# Tuning a minibinder against a BRCT domain of yeast DNA ligase 4

Target, a BRCT domain of *Saccharomyces cerevisiae* DNA ligase 4: PISNIFAGLLFYVLSDYVTEDTGIRITRAELEKTIVEHGGKLIYNVILKRHSIGDVRLISCKTTTECKALIDRGYDILHPNWVLDCIAYKRLILIEPNYC

Starting minibinder, 79 residues: KIMSEKELVELYRITPKGFSKKELKKLIKIYKKEMKSIKKKLDYYSKRMGSEENENKYYKLLQAYRAVKRRIKDIKKQL

Co-folded model of the target and the binder:
């Protein structure tokens, strides 16, 4: 692991790829690798209920039907840029409306 | 030098500690204005959920509203 920025957090990546503000595309696999390299853990939808909502980060660049159902249940759905910005700043940054 | 509201918010989101009580009270005022603006838009779209576009806007605003509300609570804990 390169760092432990995401230690204790569980990530479910919902989109197949993302586009950074710079226009560079990152695949789901690349984003997931980056999350793990910085101390995060990956989860899947089937075990989502076994974890505290506050420990879970759902990552998507699309507002799918699945995302809307999860938002209704109180989960945060974050644009992948949140992950990348945390890495760039070397800390967990606050969830702001621009990541939602 | 006078720090803009945008500059103050940016500094806080990156490093949310070490701010004076004066700065924290100013941040609360800024975020309360944003929360009211978001709530007005949220109420507008909640009544107009007949299209996918409006539904997407509603859910984006709902998340933004929750984020700002949590932010205000966290700032108040520091006062």
């Amino acid at each position: 692991p390169i760092s432990n920025i995401f230690a204790g957090l569980l990530f479910y990546v919902l989109s197949d790829y993302v586009t950074e503000d710079t226009g560079i595309r990152i695949t789901r696999a690349e984003l997931e690798k980056t999350i793990v390299e910085h101390g995060g853990k990956l989860i899947y939808n089937v075990i989502l209920k076994r974890h505290s909502i506050g420990d879970v980060r759902l990552i998507s660049c699309k507002t799918t039907t699945e995302c809307k159902a999860l938002i209704d249940r109180g989960y945060d759905i974050l644009h992948p840029n949140w992950v990348l910005d945390c890495i760039a700043y070397k800390r967990l940054i606050l969830i702001e409306p621009n990541y939602c | 030098k006078i720090m803009s509201e945008k500059e103050l918010v940016e500094l806080y989101r990156i490093t949310p500690k070490g701010f004076s009580k004066k700065e924290l009270k100013k941040l609360i005022k800024i975020y309360k204005k944003e929360m009211k603006s978001i709530k007005k838009k949220l109420d507008y779209y909640s009544k107009r959920m007949g299209s996918e576009e409006n539904e997407n806007k509603y859910y984006k605003l709902l998340q933004a509203y929750r984020a700002v509300k949590r932010r205000i609570k966290d700032i108040k804990k520091q006062l």

The site on the target combined hydrophobic residues, including Ile71, Ile77, Leu94 and Pro97, with charged ones such as Lys68, Asp76, Arg91 and Glu96. The binder's first helix and the following loop met the target's stretch from Tyr89 to Tyr99. Its second helix reached target Glu96, and its third ran from target Lys68 past Ile71 to Pro97.

All structures and effects described here were computed, not measured. Each trial was made from, and compared with, the working design, meaning the best one up to that point.

## The first helix and target Tyr89

Trial 1 combined I14L and E55S. Binder Ile14 had rested against target Tyr89, and binder Glu55 had formed a salt bridge with target Lys68. The pair was predicted to be harmless but no improvement, and was not kept. Leu14 still met Tyr89 and made a backbone hydrogen bond to target Arg91. Ser55 hydrogen-bonded to Lys68, perhaps compensating for the lost charge pair.

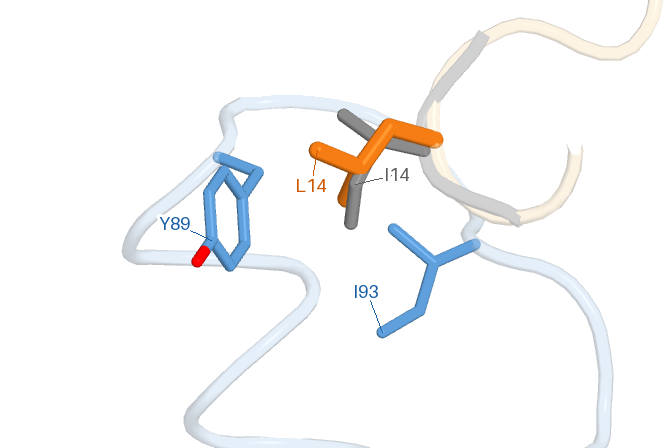
I14L beside target Tyr89 and Ile93, with the old side chain in gray, the new one in orange and target residues in blue. Throughout, dashed lines are the polar contacts of just the one model drawn; some don't hold up in repeat predictions, and the text doesn't count them.

Trial 2 made I14L alone, again exchanging the isoleucine that lay against target Tyr89. The modelled interface held level, and the working design stayed as it was. Leucine touched target Tyr89 and Ile93, with a backbone hydrogen bond to target Arg91. Additional contacts do not necessarily make a better design.

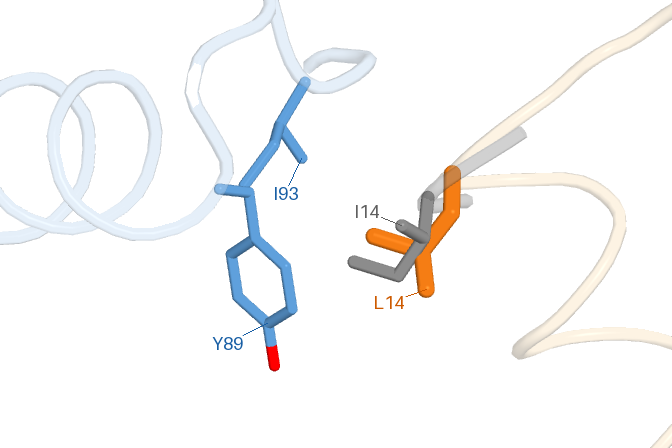
I14L with target Tyr89 and Ile93.

## Along the third helix

Trial 3, K69Q, removed a positive charge from a binder position with no lasting contact to the target. The replacement was predicted to be tolerated, without benefit, and was dropped. Glutamine found no steady partner either, and binder Leu62 lost its contact with target Ile71 at no apparent cost.

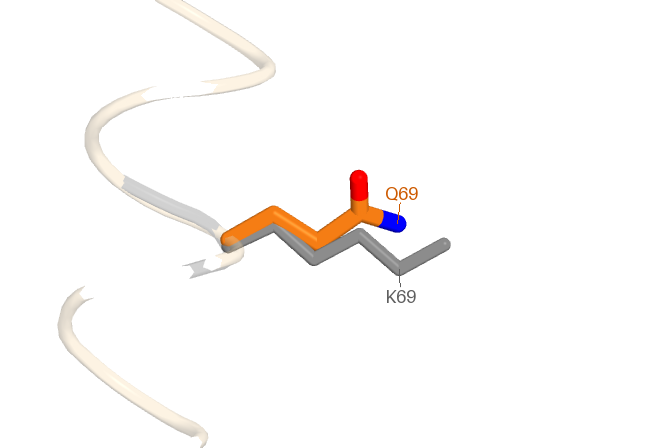
K69Q, with no target residue near enough to be drawn.

Trial 4 paired Y59F with Q63N. Binder Tyr59 had lain against target Lys68, Ile71 and Asp72, hydrogen-bonding to the last. Binder Gln63 had sat among target Ile71, Ile77 and Cys100, with a hydrogen bond to the Ile77 backbone. The modelled interface neither improved nor deteriorated, so neither replacement was adopted. Phenylalanine preserved the ring's packing without the hydrogen bond, suggesting that the hydroxyl was dispensable. Asparagine, a shorter amide, still reached the Ile77 backbone.

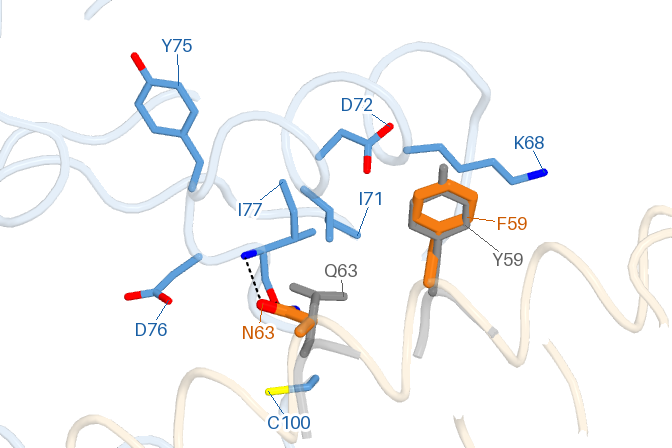
Y59F and Q63N among target residues including Lys68, Ile71, Asp72, Ile77 and Cys100.

## Around target Lys68, Arg91 and Pro97

In trial 5, E34R came with N56D. Binder Glu34, on the second helix, had only grazed target Pro97, while binder Asn56 had touched target Thr63 and hydrogen-bonded to target Lys68. The combination was predicted to be neutral and was set aside. Arg34 hardly reached target Glu96. Asp56 formed a salt bridge with Lys68 but left Thr63, which may have been an even trade.

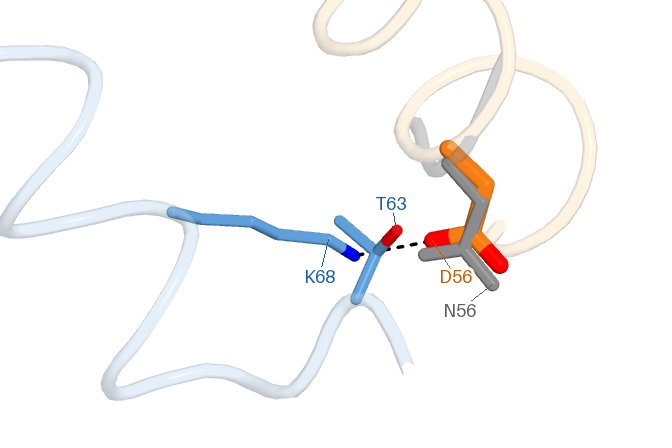
N56D with target Thr63 and Lys68.

Trial 6 introduced T15D and E34L. Thr15, in the binder's loop after the first helix, had hydrogen-bonded to target Arg91, and binder Glu34 had brushed target Pro97. The modelled interface improved slightly, and both replacements entered the working design. Asp15 lay against Arg91 and formed a salt bridge, while Leu34 remained at the fringe of Pro97. A carboxylate suits arginine's positive guanidinium group, making that pairing a plausible cause, although the two replacements were not separated.

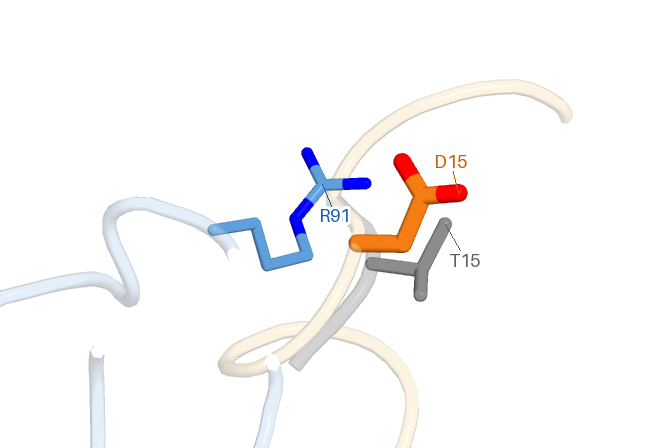
T15D next to target Arg91.

Trial 7 made D15A and A64K. Binder Asp15 had paired with target Arg91, and binder Ala64 had sat against target Pro97. Together they were predicted to be slightly harmful and were discarded. Ala15 scarcely reached Arg91, whereas Lys64 kept the Pro97 contact and hydrogen-bonded to its backbone. Losing the salt bridge may have mattered, but other contacts also went, including the hydrogen bond from binder Tyr31 to target Glu96.

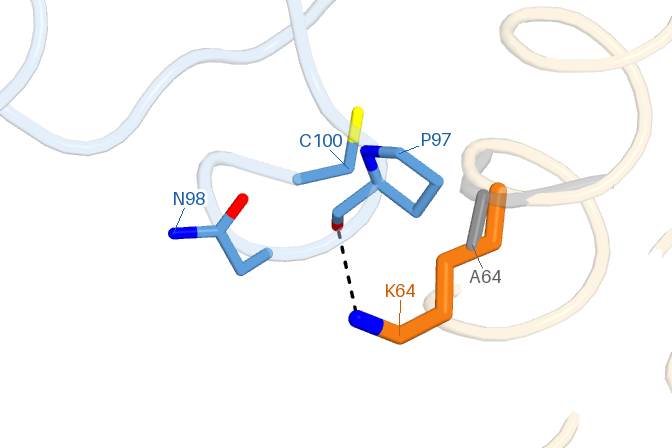
A64K with target Pro97, Asn98 and Cys100.

## Around target Ile71, Ile77 and Leu94

Trial 8, Q63I, replaced the binder glutamine that lay among target Ile71, Ile77 and Cys100 and bonded to the Ile77 backbone. This was predicted to be severely damaging, and glutamine stayed. The binder could no longer be placed reliably on the target, so no new contacts could be assigned. Isoleucine's branched hydrocarbon side chain cannot hydrogen-bond. Since asparagine had been tolerated, the position probably needed an amide despite its hydrophobic neighbours.

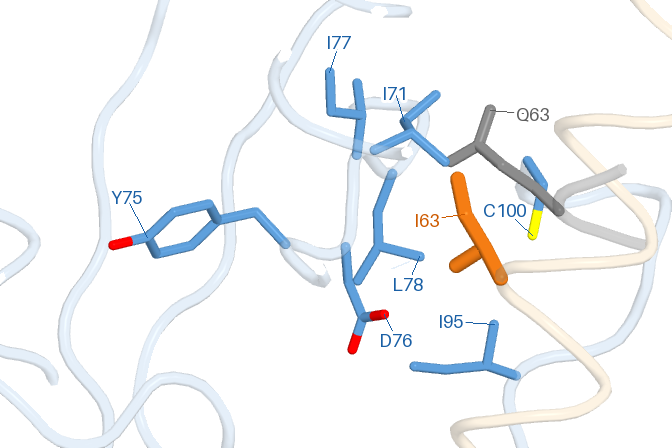
Q63I among target residues including Ile71, Ile77, Ile95 and Cys100.

Trial 9 combined R13W with Q63K. Binder Arg13 had shared a backbone-to-backbone hydrogen bond with target Leu94, touched target Glu96 and hydrogen-bonded to target Tyr99, while binder Gln63 had held the target's Ile77 backbone. The modelled interface deteriorated sharply, and the pair was rejected. Again no trustworthy arrangement emerged. Lysine may have put a charge into cramped, largely nonpolar surroundings, but the bulky tryptophan could also have been responsible.

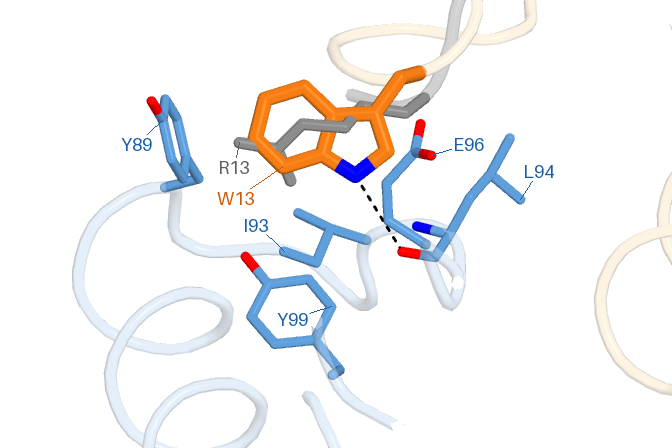
R13W with target Tyr89, Ile93, Leu94, Glu96 and Tyr99.

Trial 10, Y59W, enlarged the binder ring that lay against target Lys68, Ile71 and Asp72. It was predicted to be very harmful, so tyrosine remained. Tryptophan touched the same residues without hydrogen-bonding to Asp72, and farther away binder Pro16 lost target Leu94 and binder Tyr31 lost its bond to target Glu96. Phenylalanine had also lacked the Asp72 bond, so the likelier problem was a larger ring shifting how the binder sat.

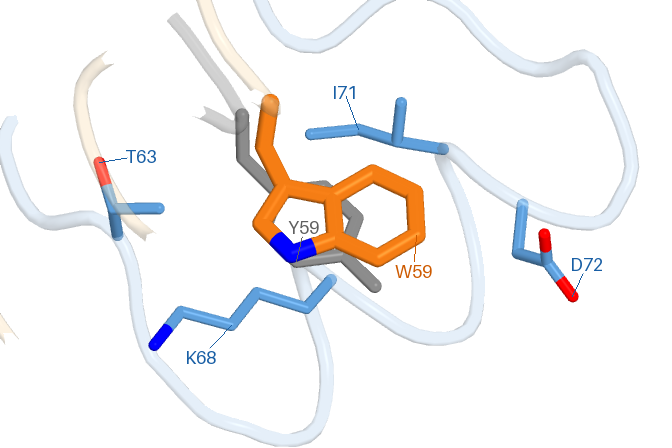
Y59W with target Thr63, Lys68, Ile71 and Asp72.

## The target's stretch from Tyr89 to Cys100

Trial 11 returned to I14L. In this working design, binder Ile14 had both touched target Tyr89 and made a backbone hydrogen bond to target Arg91. The modelled interface deteriorated slightly, and isoleucine was retained. Leucine added a contact with target Ile93 but lost the backbone bond, possibly a poor exchange.

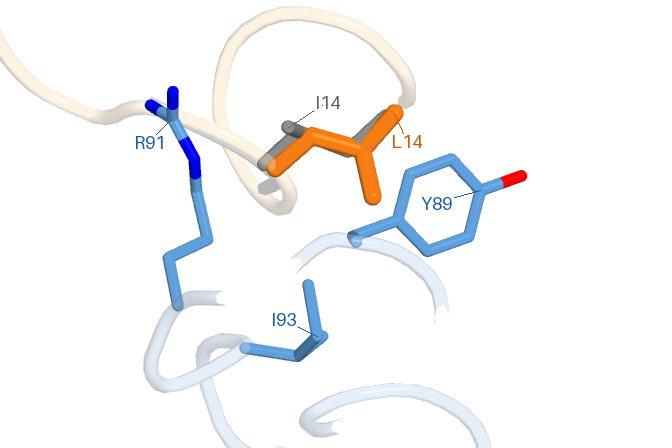
I14L with target Tyr89, Arg91 and Ile93.

Trial 12 swapped neighbouring side chains on the third helix through A67V and V68A. Binder Ala67 had only skimmed target Ile95 and Cys100, and binder Val68 had leaned on target Pro97. The swap was predicted to be advantageous and was carried forward. Val67 fitted against target Ile95, Glu96, Pro97 and Cys100, while Ala68 made little contact with Pro97. Binder Leu34 now settled against that proline, and binder Glu10 hydrogen-bonded to target Tyr89. Moving the bulk probably filled a gap at one position and made room at the other.

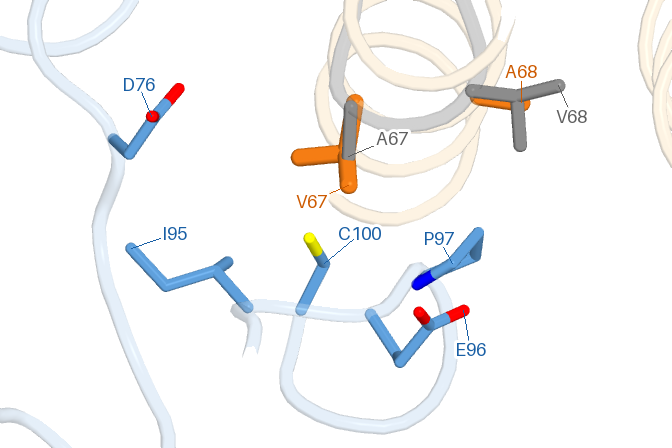
A67V and V68A with target Asp76, Ile95, Glu96, Pro97 and Cys100.

Trial 13 applied I14L to this new background, where binder Ile14 still had its contacts with target Tyr89 and Arg91. It was predicted to be slightly helpful and joined the working design. Leucine kept both interactions, while binder Arg71 traded its contact with target Leu94 and its salt bridge with target Glu96 for packing against Glu96. These contacts offered no clear explanation. The same replacement had now been neutral, slightly harmful and slightly helpful, so its small effect may reflect context or variation between predictions.

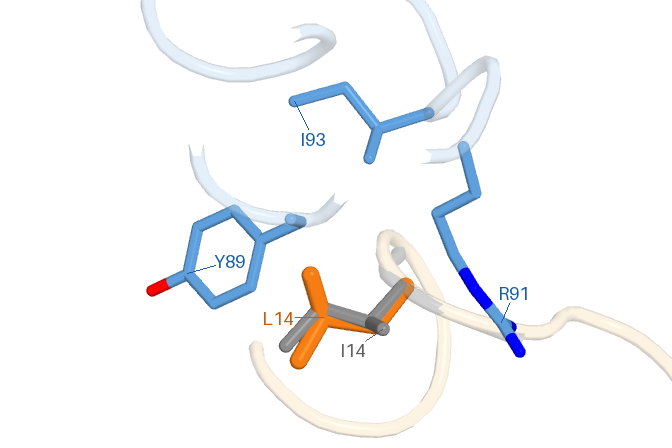
I14L alongside target Tyr89, Arg91 and Ile93.

## Packing at target Ile71 and Pro97

Trial 14 joined L14M to Y59L. Binder Leu14 had contacted target Tyr89 and Arg91, and binder Tyr59 had covered target Lys68, Ile71 and Asp72. The modelled interface deteriorated, and neither was kept. Methionine reproduced the contacts at position 14, but Leu59 lost Asp72. Binder Glu55 and Asn56 also gave up their bonds to Lys68 and met target Thr65 instead. This suggested that the missing aromatic ring was the cause, though Y59L was not tested alone.

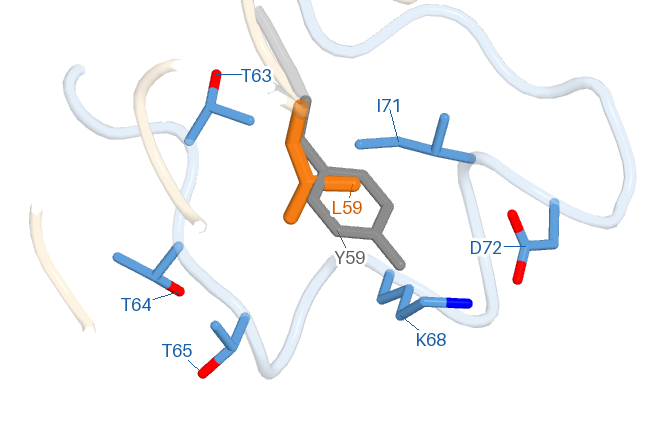
Y59L with target Thr63, Thr64, Thr65, Lys68, Ile71 and Asp72.

Trial 15, A64V, changed the binder alanine that sat against target Pro97. The replacement was predicted to be highly damaging and was rejected. Valine still touched Pro97, but binder Val67 lost target Cys100, and binder Tyr31 and Arg71 no longer pressed against target Glu96. Size alone seemed an insufficient reason, because the earlier variant containing Lys64 had suffered only slightly. Valine branches close to the backbone and may have wedged the surfaces apart where flexible lysine could bend away.

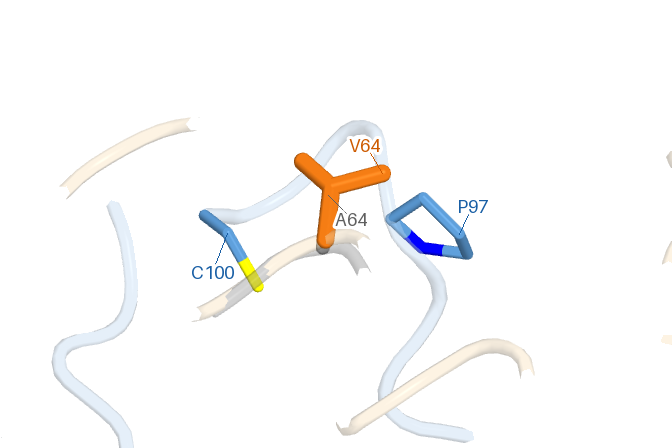
A64V beside target Pro97 and Cys100.

## The rim and the supporting scaffold

Trial 16, I38V, shortened a residue of the binder's second helix that had no persistent target contact. It was predicted to be harmful, and isoleucine stayed. Valine had no such contact either. Binder Asp15 lost its salt bridge with target Arg91, while binder Arg71 regained one with target Glu96. Altered packing within the binder was a possible cause, but the contacts did not settle it.

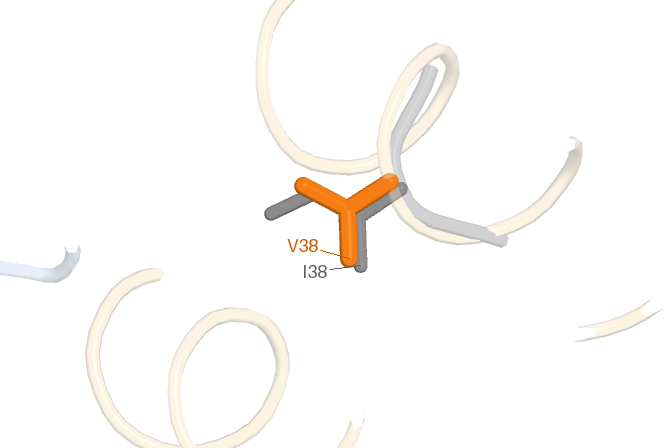
I38V, with no target residue within drawing range.

Trial 17, M3L, altered a loop residue near the binder's N terminus that had no regular partner on the target. The modelled interface was essentially unchanged, and the replacement was not adopted. Leucine likewise found no partner. Binder Asp15 again lost its salt bridge, so that loss alone probably did not explain the preceding result.

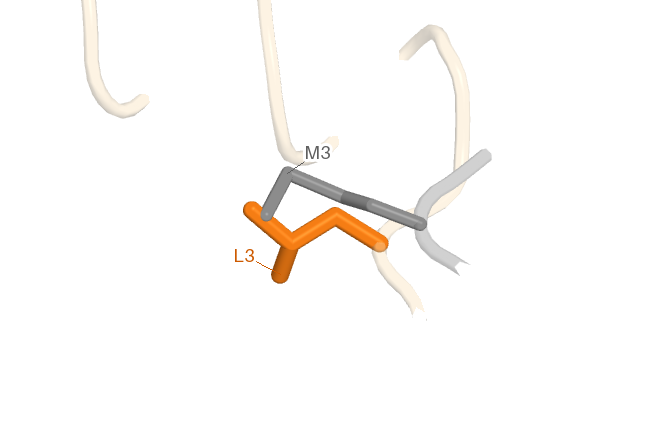
M3L, with no target residue close enough to appear.

Trial 18 combined E53K and E55S. Binder Glu53 had made no consistent target contact, whereas binder Glu55 had paired with target Lys68. The two were predicted to be tolerated without gain, leaving the working design in place. Ser55 hydrogen-bonded to Lys68 as in trial 1, again suggesting that a neutral polar group sufficed there.

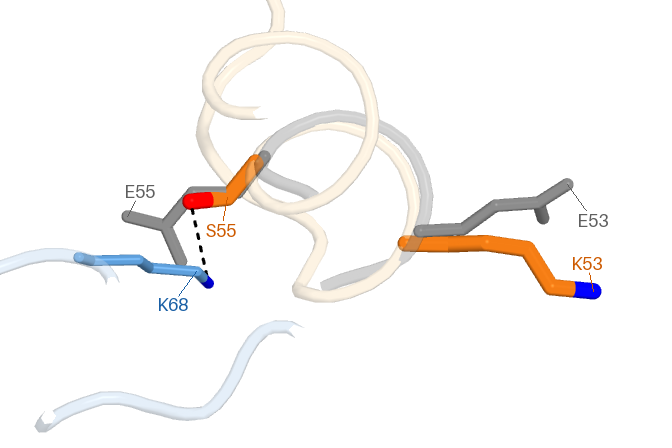
E53K and E55S with target Lys68.

## The interface as a whole

The best design came from trial 13 and carried I14L, T15D, E34L, A67V and V68A. Its interface was predicted with confidence and was greatly improved over the starting model.

Final sequence: KIMSEKELVELYRLDPKGFSKKELKKLIKIYKKLMKSIKKKLDYYSKRMGSEENENKYYKLLQAYRVAKRRIKDIKKQL

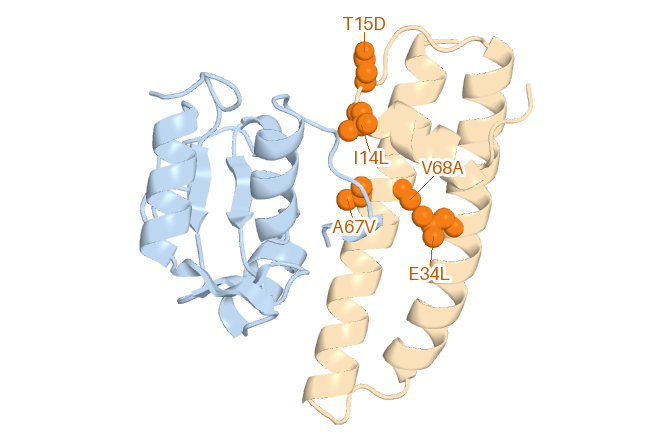
The final complex, with the target in pale blue, the binder in pale orange and side chains that differ from the start as orange spheres.

The predictions favored a closely fitted third helix. It carried a tyrosine or phenylalanine ring at binder position 59 against target Ile71, and an amide at 63 to hydrogen-bond with the target's Ile77 backbone. Around target Pro97, the preferred binder pattern was alanine at 64, valine at 67 and alanine at 68, with Leu34 alongside.

Elsewhere, the favored design offered a medium-sized hydrophobic residue at 14 to target Tyr89 and an aspartate at 15 to target Arg91, though the evidence for that salt bridge was modest. It also retained hydrogen bonds from binder Arg13, Arg66 and Arg71 to the target backbone, and a salt bridge from binder Arg70 to target Asp76, none of them tested in isolation. Binder positions 55 and 56 accepted other polar partners for target Lys68.

The predictions argued against tryptophan and probably leucine at binder position 59, isoleucine and possibly lysine at 63, valine at 64, and trimming binder Ile38, even though it lay outside the interface.